# Redesigning a nanobody against an IS110 family transposase

The target is an IS110 family transposase from Actinomycetes, and the sequence shown may be only one of its domains.

Target sequence: MSETAVTTQVVVLGVDTHQQTHHAAIAATDGRPLADREFPTTTAGYTQLWQWACGFGRVEDAAVESSASYGAGLTRMLTAEGVRVIEVNTPDLPRRYAHGKTDQ

The binder is a nanobody, numbered sequentially along its chain.

Starting binder: EVQLVESGGGLVQPGGSLRLSCTTSTSLSNLIAMGWYRQAPGKQRELVASITRDGITYYADSMKGRFTISRDNARNTVFLEMNNLTTEDTAVYYCNAYEDTGDDYPEKYWGQGTQVTVSS

Every structure and every binding effect described here was computed by a model; none was measured in an experiment.

## Round 1: S50G and Y98L

The double mutant S50G/Y98L was classified by the model as strongly affinity-reducing, so the starting design stayed the best design so far. In CDR2, the binder's Ser50 had hydrogen-bonded to the target's Gln51. In CDR3, its Tyr98 had packed against the target's Thr47 and Met77 and hydrogen-bonded to Trp50 and Glu81. The model found no reliable placement for the variant. Leucine has no hydroxyl and glycine no side chain, so lost polar contacts probably contributed, though the two mutations were not separated.

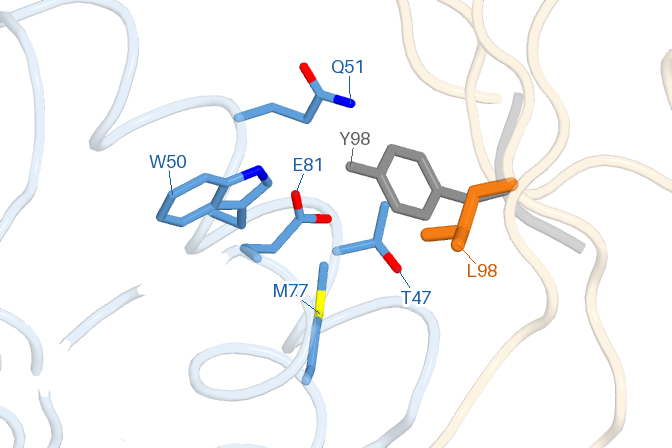
Y98L laid onto the earlier design's pose, near the target's Thr47, Trp50, Gln51, Met77 and Glu81, with the old side chain gray, the new one orange and target residues blue. Throughout, dashed lines are the polar contacts of just the one model drawn; some don't hold up in repeat predictions, and the text doesn't count them.

## Round 2: D54L and Y58V

After D54L and Y58V, both in CDR2, the binder was predicted to bind much more loosely, and neither mutation was kept. Asp54 had made only marginal contact with the target's Gln48, while Tyr58 had lain against Gln51 and Trp52. The variant gave no dependable pose. Valine offers less surface than tyrosine, but the contacts do not show which mutation did the damage.

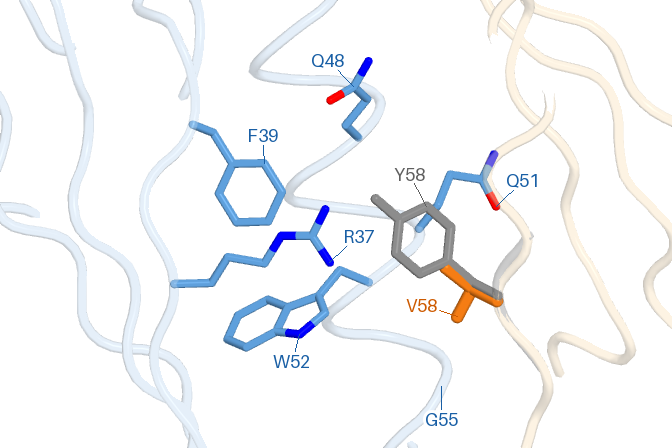
Y58V laid onto the earlier design's pose, with the target's Gln48, Gln51 and Trp52 among the residues drawn.

## Round 3: T52Q and K108Y

The variant carrying T52Q and K108Y behaved in the model as a badly compromised binder, and the starting design was retained. Thr52, in CDR2, had packed on the target's Gln48. Lys108, in CDR3, had formed a salt bridge with the target's Glu81. No trustworthy pose emerged. Tyrosine cannot replace lysine's positive charge, a likely part of the loss, although T52Q may have contributed.

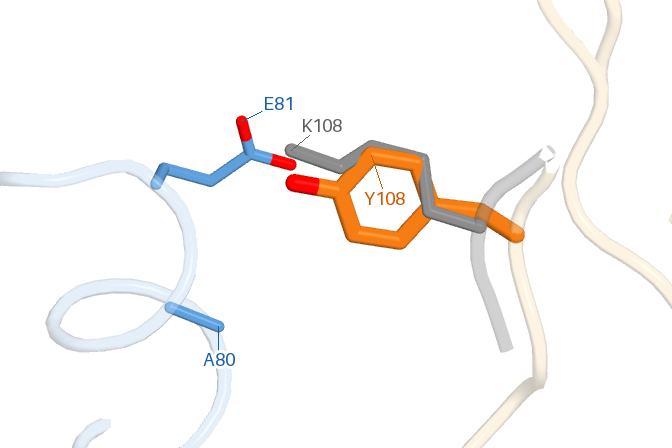
K108Y laid onto the earlier design's pose, beside the target's Ala80 and Glu81.

## Round 4: D54G and Y98M

The variant with D54G and Y98M was annotated, again by prediction, as severely affinity-lowering, and it was set aside. Asp54 still had little contact to lose. Tyr98 had its packing on the target's Thr47 and Met77 and its hydrogen bonds to Trp50 and Glu81. Methionine is hydrophobic but has neither ring nor hydroxyl, which may be why it was a poor substitute. The model could not place this variant with confidence either.

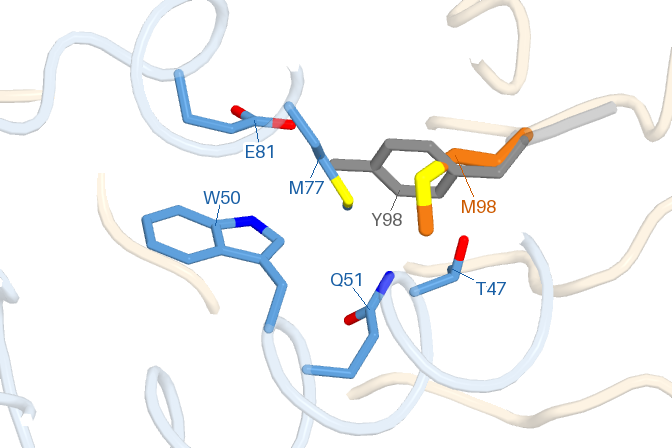
Y98M laid onto the earlier design's pose, near the target's Thr47, Trp50, Gln51, Met77 and Glu81.

## Round 5: T52M and P106I

The double mutant T52M/P106I was classified by the model as affinity-enhancing, and both mutations were carried forward in a new best design so far. In CDR2, Met52 kept the contact with the target's Gln48 and added Thr47. In CDR3, Ile106 kept Thr43 and Met77 and added Tyr46. The larger hydrophobic surfaces plausibly helped, though the pair was tested only together. Elsewhere, the binder's Tyr37, Asp100 and Asp104 gained hydrogen bonds to the target's Gln51, Thr43 and Tyr46, while the Asp103 backbone lost one to Thr43.

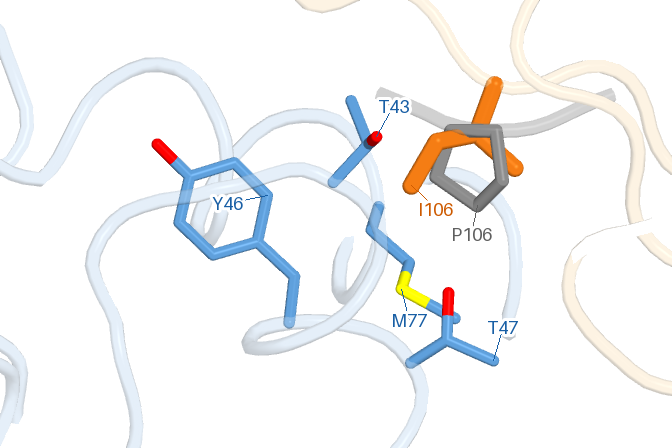
P106I with the target's Thr43, Tyr46, Thr47 and Met77.

## Round 6: D100K and Y105V

After D100K and Y105V, both in CDR3, the binder was predicted to bind far more loosely, so the round 5 design remained in place. Asp100 had packed on and hydrogen-bonded to the target's Thr43, and Tyr105 had packed on Arg76. The variant had no convincing pose. Lysine reverses the charge at position 100 and valine removes the ring at 105; either change could have hurt.

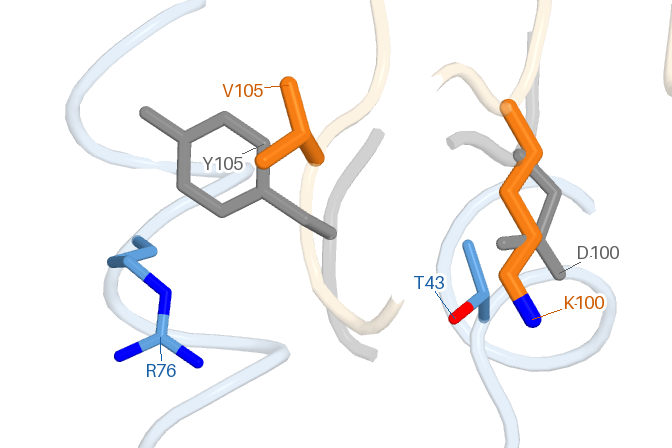
D100K and Y105V with the target's Thr43 and Arg76.

## Round 7: Y58W and Y105R

The variant carrying Y58W and Y105R behaved in the model as a severely compromised binder, and neither mutation was kept. In CDR2, Tyr58 had packed on the target's Gln48, Gln51 and Trp52. In CDR3, Tyr105 had packed on Arg76. The prediction again lacked a settled pose. Arginine at 105 would bring a positive charge towards the target's own arginine, a plausible source of repulsion, but the effect of the bulkier Trp58 was not isolated.

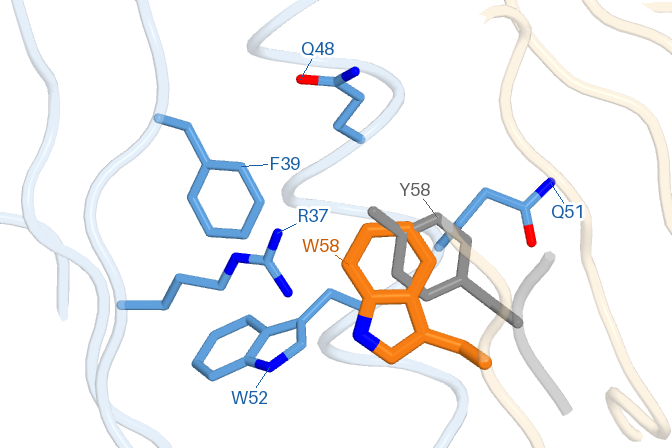
Y58W with target residues including Arg37, Gln48, Gln51 and Trp52.

## Round 8: Y98W and I106L

The variant with Y98W and I106L was annotated by the model as strongly affinity-lowering, leaving the best design so far unchanged. This time the contacts could be read. Trp98 still packed on the target's Thr47, Met77 and Glu81, but the hydrogen bonds to Trp50 and Glu81 were gone. Leu106 kept Thr43 and Met77 but lost Tyr46. Since the aromatic packing survived, the missing tyrosine hydroxyl is a reasonable suspect, with I106L as a possible accomplice. The binder's Tyr37 also lost a hydrogen bond to Trp50.

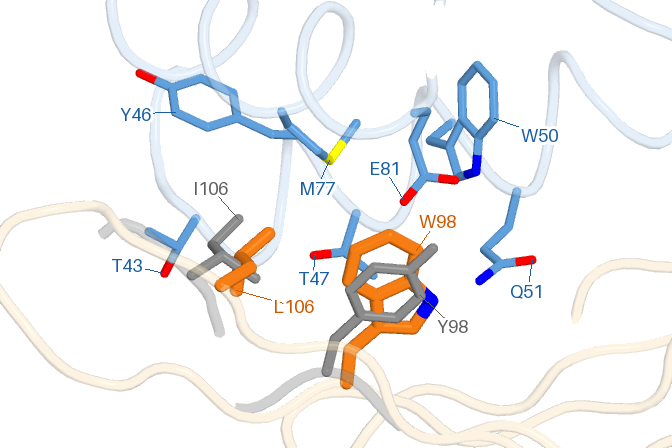
Y98W and I106L with the target's Thr43, Tyr46, Thr47, Trp50, Met77 and Glu81 among the residues drawn.

## Round 9: I56E and Y58I

The double mutant I56E/Y58I was classified by the model as affinity-enhancing, and both CDR2 mutations joined the best design so far. Ile56 had made almost no contact with the target. Glu56 formed a salt bridge with the target's Arg37 and a hydrogen bond to Gln48. Ile58 kept its packing on Gln51 and Trp52 but gave up Gln48. The new pairing of opposite charges probably helped. It came despite the loss of the binder's Tyr37 hydrogen bond to Trp50 and of Asp104's contacts with Tyr46.

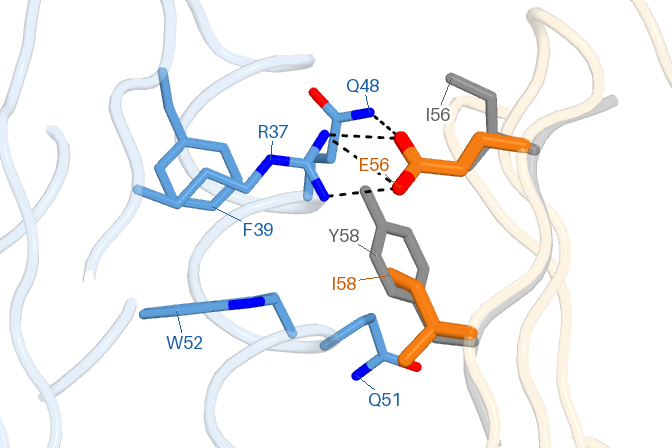
I56E and Y58I with the target's Arg37, Gln48, Gln51 and Trp52 among the residues drawn.

## Round 10: S50H and D100N

After S50H and D100N, the binder was predicted to bind much more loosely, and the round 9 design was retained. Ser50 in CDR2 had hydrogen-bonded to the target's Gln51, and Asp100 in CDR3 to Thr43. No reliable pose was produced. Histidine is much bulkier than serine, and asparagine lacks aspartate's negative charge; either may have mattered.

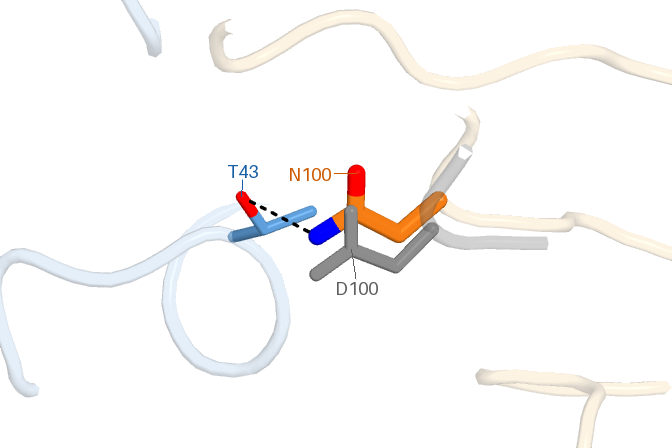
D100N with the target's Thr43.

## Round 11: D100E and D104E

The variant carrying D100E and D104E, both in CDR3, behaved in the model as a binder equivalent to the best design so far, and it was not carried forward. Glu100 preserved the packing and hydrogen bond to the target's Thr43. Glu104 lost Asp104's salt bridge and backbone hydrogen bond to Arg76, packing on Thr43 instead, and Ile106 lost Tyr46. Both mutations conserved negative charge, which may be why the pair was tolerated.

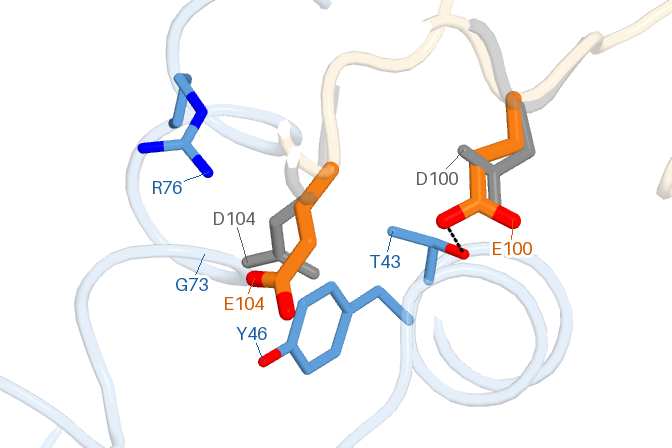
D100E and D104E with the target's Thr43, Tyr46, Gly73 and Arg76.

## Round 12: I32H and I106S

The variant with I32H and I106S was annotated by the model as affinity-preserving, so the best design so far did not change. In CDR1, His32 still packed on the target's Thr43, Ala44 and Thr47. In CDR3, Ser106 gave up the hydrophobic contacts of Ile106 for a hydrogen bond to Thr47. The binder's Asp100 lost its contacts with Thr43, while the Asp103 backbone gained a hydrogen bond there. These gains may have offset the losses.

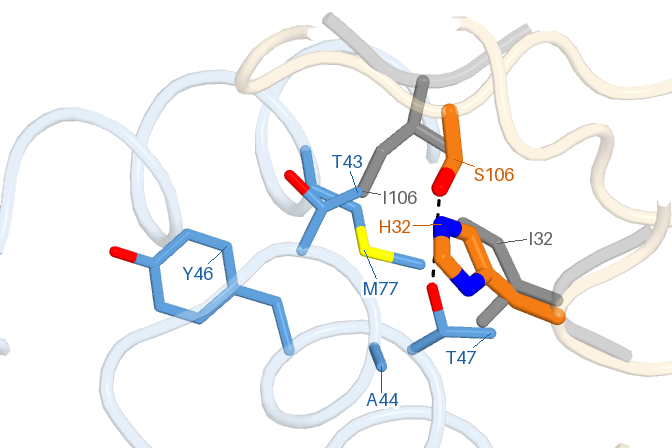
I32H and I106S with the target's Thr43, Ala44, Tyr46, Thr47 and Met77.

## Round 13: M52T and I106P

The double mutant M52T/I106P, which restored the starting residues at both positions, was classified by the model as affinity-reducing and was not kept. Met52 had packed on the target's Gln48 and Gln51; Thr52 made only slight contact with Gln48. Pro106 lost Tyr46. Hydrogen bonds from the binder's Tyr37, Glu56 and Asp100 also disappeared, although the Asp103 backbone gained one to Thr43. Reduced hydrophobic contact is a likely cause, consistent with round 5.

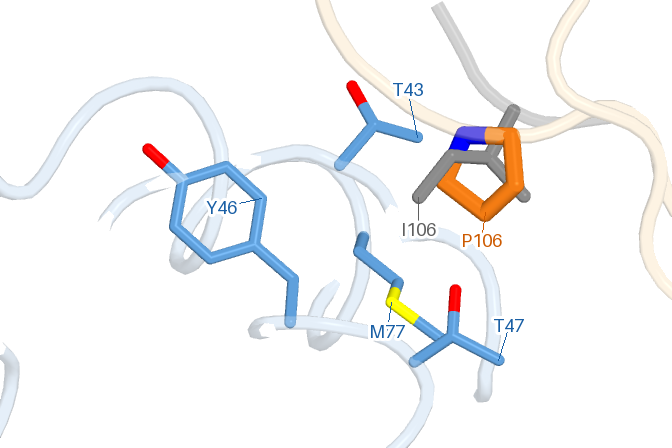
I106P with the target's Thr43, Tyr46, Thr47 and Met77.

## Round 14: A33G and D104Y

After A33G and D104Y, the binder was predicted to bind more loosely, and both mutations were dropped. Ala33 in CDR1 had only grazed the target's Thr47, and Gly33 made no lasting contact. In CDR3, Tyr104 packed on Thr43 but lost Asp104's salt bridge and backbone hydrogen bond to Arg76. Unlike the glutamate of round 11, tyrosine carries no negative charge to complement Arg76, which may explain part of the difference.

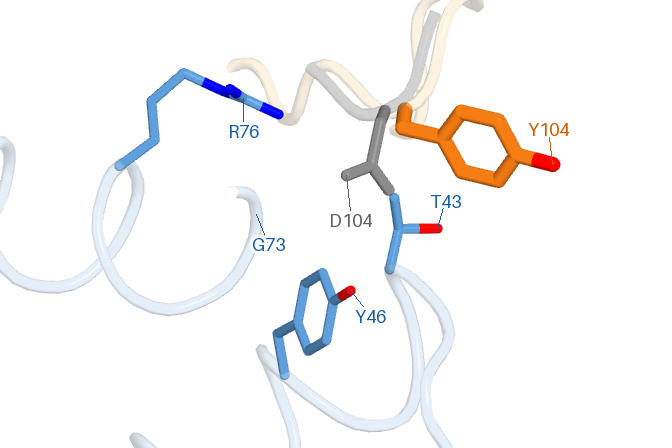
D104Y with the target's Thr43, Tyr46, Gly73 and Arg76.

## Round 15: S50N and Y98L

The variant carrying S50N and Y98L behaved in the model as a badly compromised binder, and the round 9 design stayed in place. At stake were Ser50's contacts with the target's Gln51 and Tyr98's with Thr47, Trp50, Met77 and Glu81. The model again failed to find a firm pose. Losing the tyrosine's ring and hydroxyl probably hurt, as in round 1, but S50N was not tested alone.

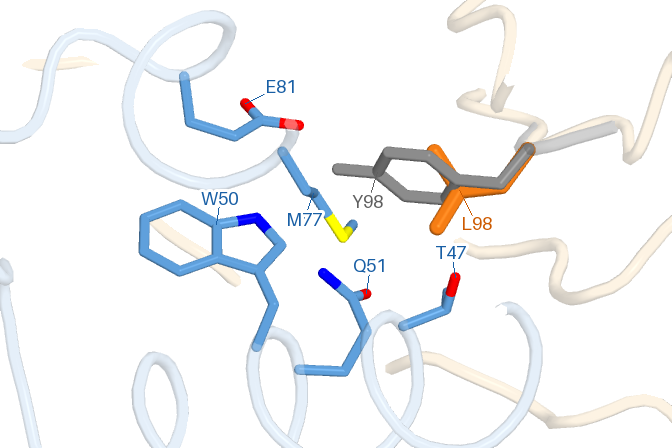
Y98L laid onto the earlier design's pose, near the target's Thr47, Trp50, Gln51, Met77 and Glu81.

## Round 16: I32L and M34V

The variant with I32L and M34V, both in CDR1, was annotated by the model as affinity-enhancing, and both mutations were carried forward. Leu32 packed on the same target residues as Ile32 had: Thr43, Ala44 and Thr47. Position 34 made no steady contact before or after. The binder's Asp54 gained a hydrogen bond to Gln48, and Asp104 one to Tyr46. How the mutations led to these distant changes is not clear from the contacts.

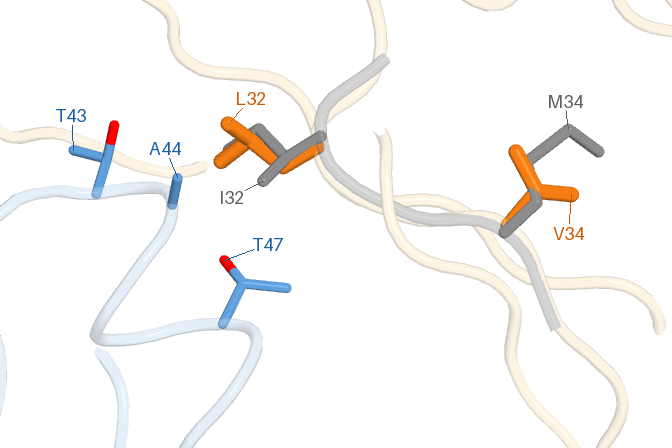
I32L and M34V with the target's Thr43, Ala44 and Thr47.

## Round 17: M52E and E107G

The double mutant M52E/E107G was classified by the model as affinity-reducing, and neither mutation was kept. In CDR2, Glu52 held on to the target's Gln48 but lost Met52's packing on Gln51. Position 107, in CDR3, had no steady contact either way. Hydrogen bonds from the binder's Glu56 to Gln48 and Asp104 to Tyr46 were lost, while Tyr37 gained one to Trp50. Replacing a hydrophobic side chain with a charged one probably weakened the packing.

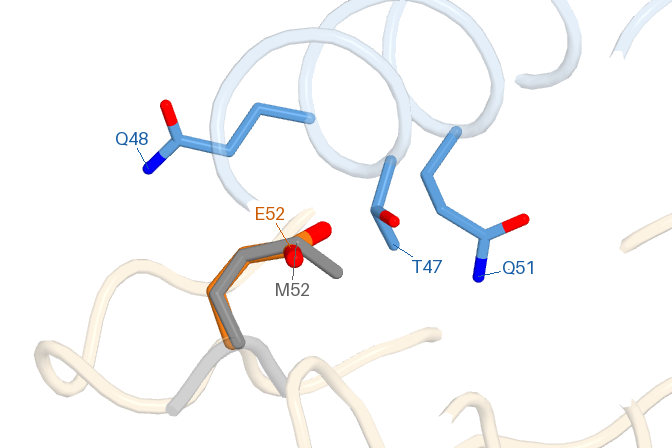
M52E with the target's Thr47, Gln48 and Gln51.

## The design that came out ahead

The round 16 design finished as the overall best, predicted to bind far better than the starting nanobody. It carries I32L, M34V, T52M, I56E, Y58I and P106I.

Final binder: EVQLVESGGGLVQPGGSLRLSCTTSTSLSNLLAVGWYRQAPGKQRELVASIMRDGETIYADSMKGRFTISRDNARNTVFLEMNNLTTEDTAVYYCNAYEDTGDDYIEKYWGQGTQVTVSS

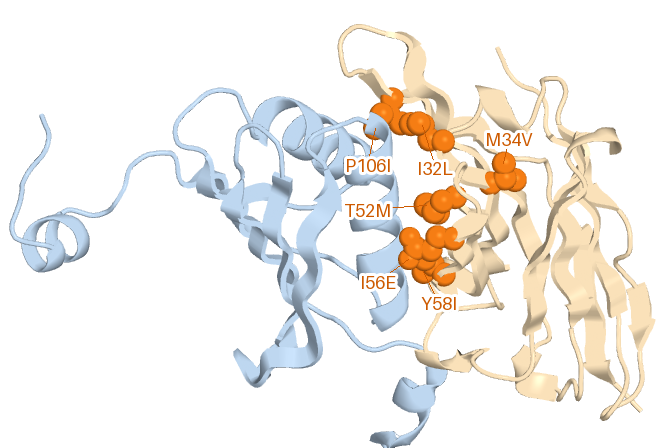
The whole final complex, with the target pale blue, the binder pale orange and the side chains that differ from the start shown as orange spheres.

## What this target wants from a binder

The predictions most consistently favor keeping Tyr98 in CDR3. It packs on the target's Thr47, Met77 and Glu81 and hydrogen-bonds to Trp50 and Glu81. Leucine, methionine and tryptophan all fared far worse there, always alongside another mutation. This suggests a need for both an aromatic ring and a hydroxyl.

Around it, charge should complement the target. An acid at 56 suits Arg37, and Lys108 suits Glu81. Acids also look preferable at 100 and 104: glutamate at both was tolerated, whereas lysine or asparagine at 100 and tyrosine at 104 accompanied losses. Tyr105 is best left alone, since valine and arginine both appeared in much weaker variants.

Hydrophobic side chains are favored at 32, 52 and 106. Methionine at 52 did better than threonine, glutamine or glutamate in the pairs tried. Isoleucine at 106 looks better than proline and perhaps leucine, yet serine there, paired with His32, cost nothing overall. Small Ser50 is the safe choice beside Gln51, as glycine, asparagine and histidine all came with large losses. Position 58 is harder to read: isoleucine arrived in an improved pair, while valine and tryptophan arrived in poor ones.

The main things to avoid are removing Tyr98's hydroxyl, reversing charges that face Arg37, Arg76 or Glu81, and putting polar groups at position 52. Because every round changed two residues, these preferences remain inferences about pairs, and whether the final design binds at all is still unknown.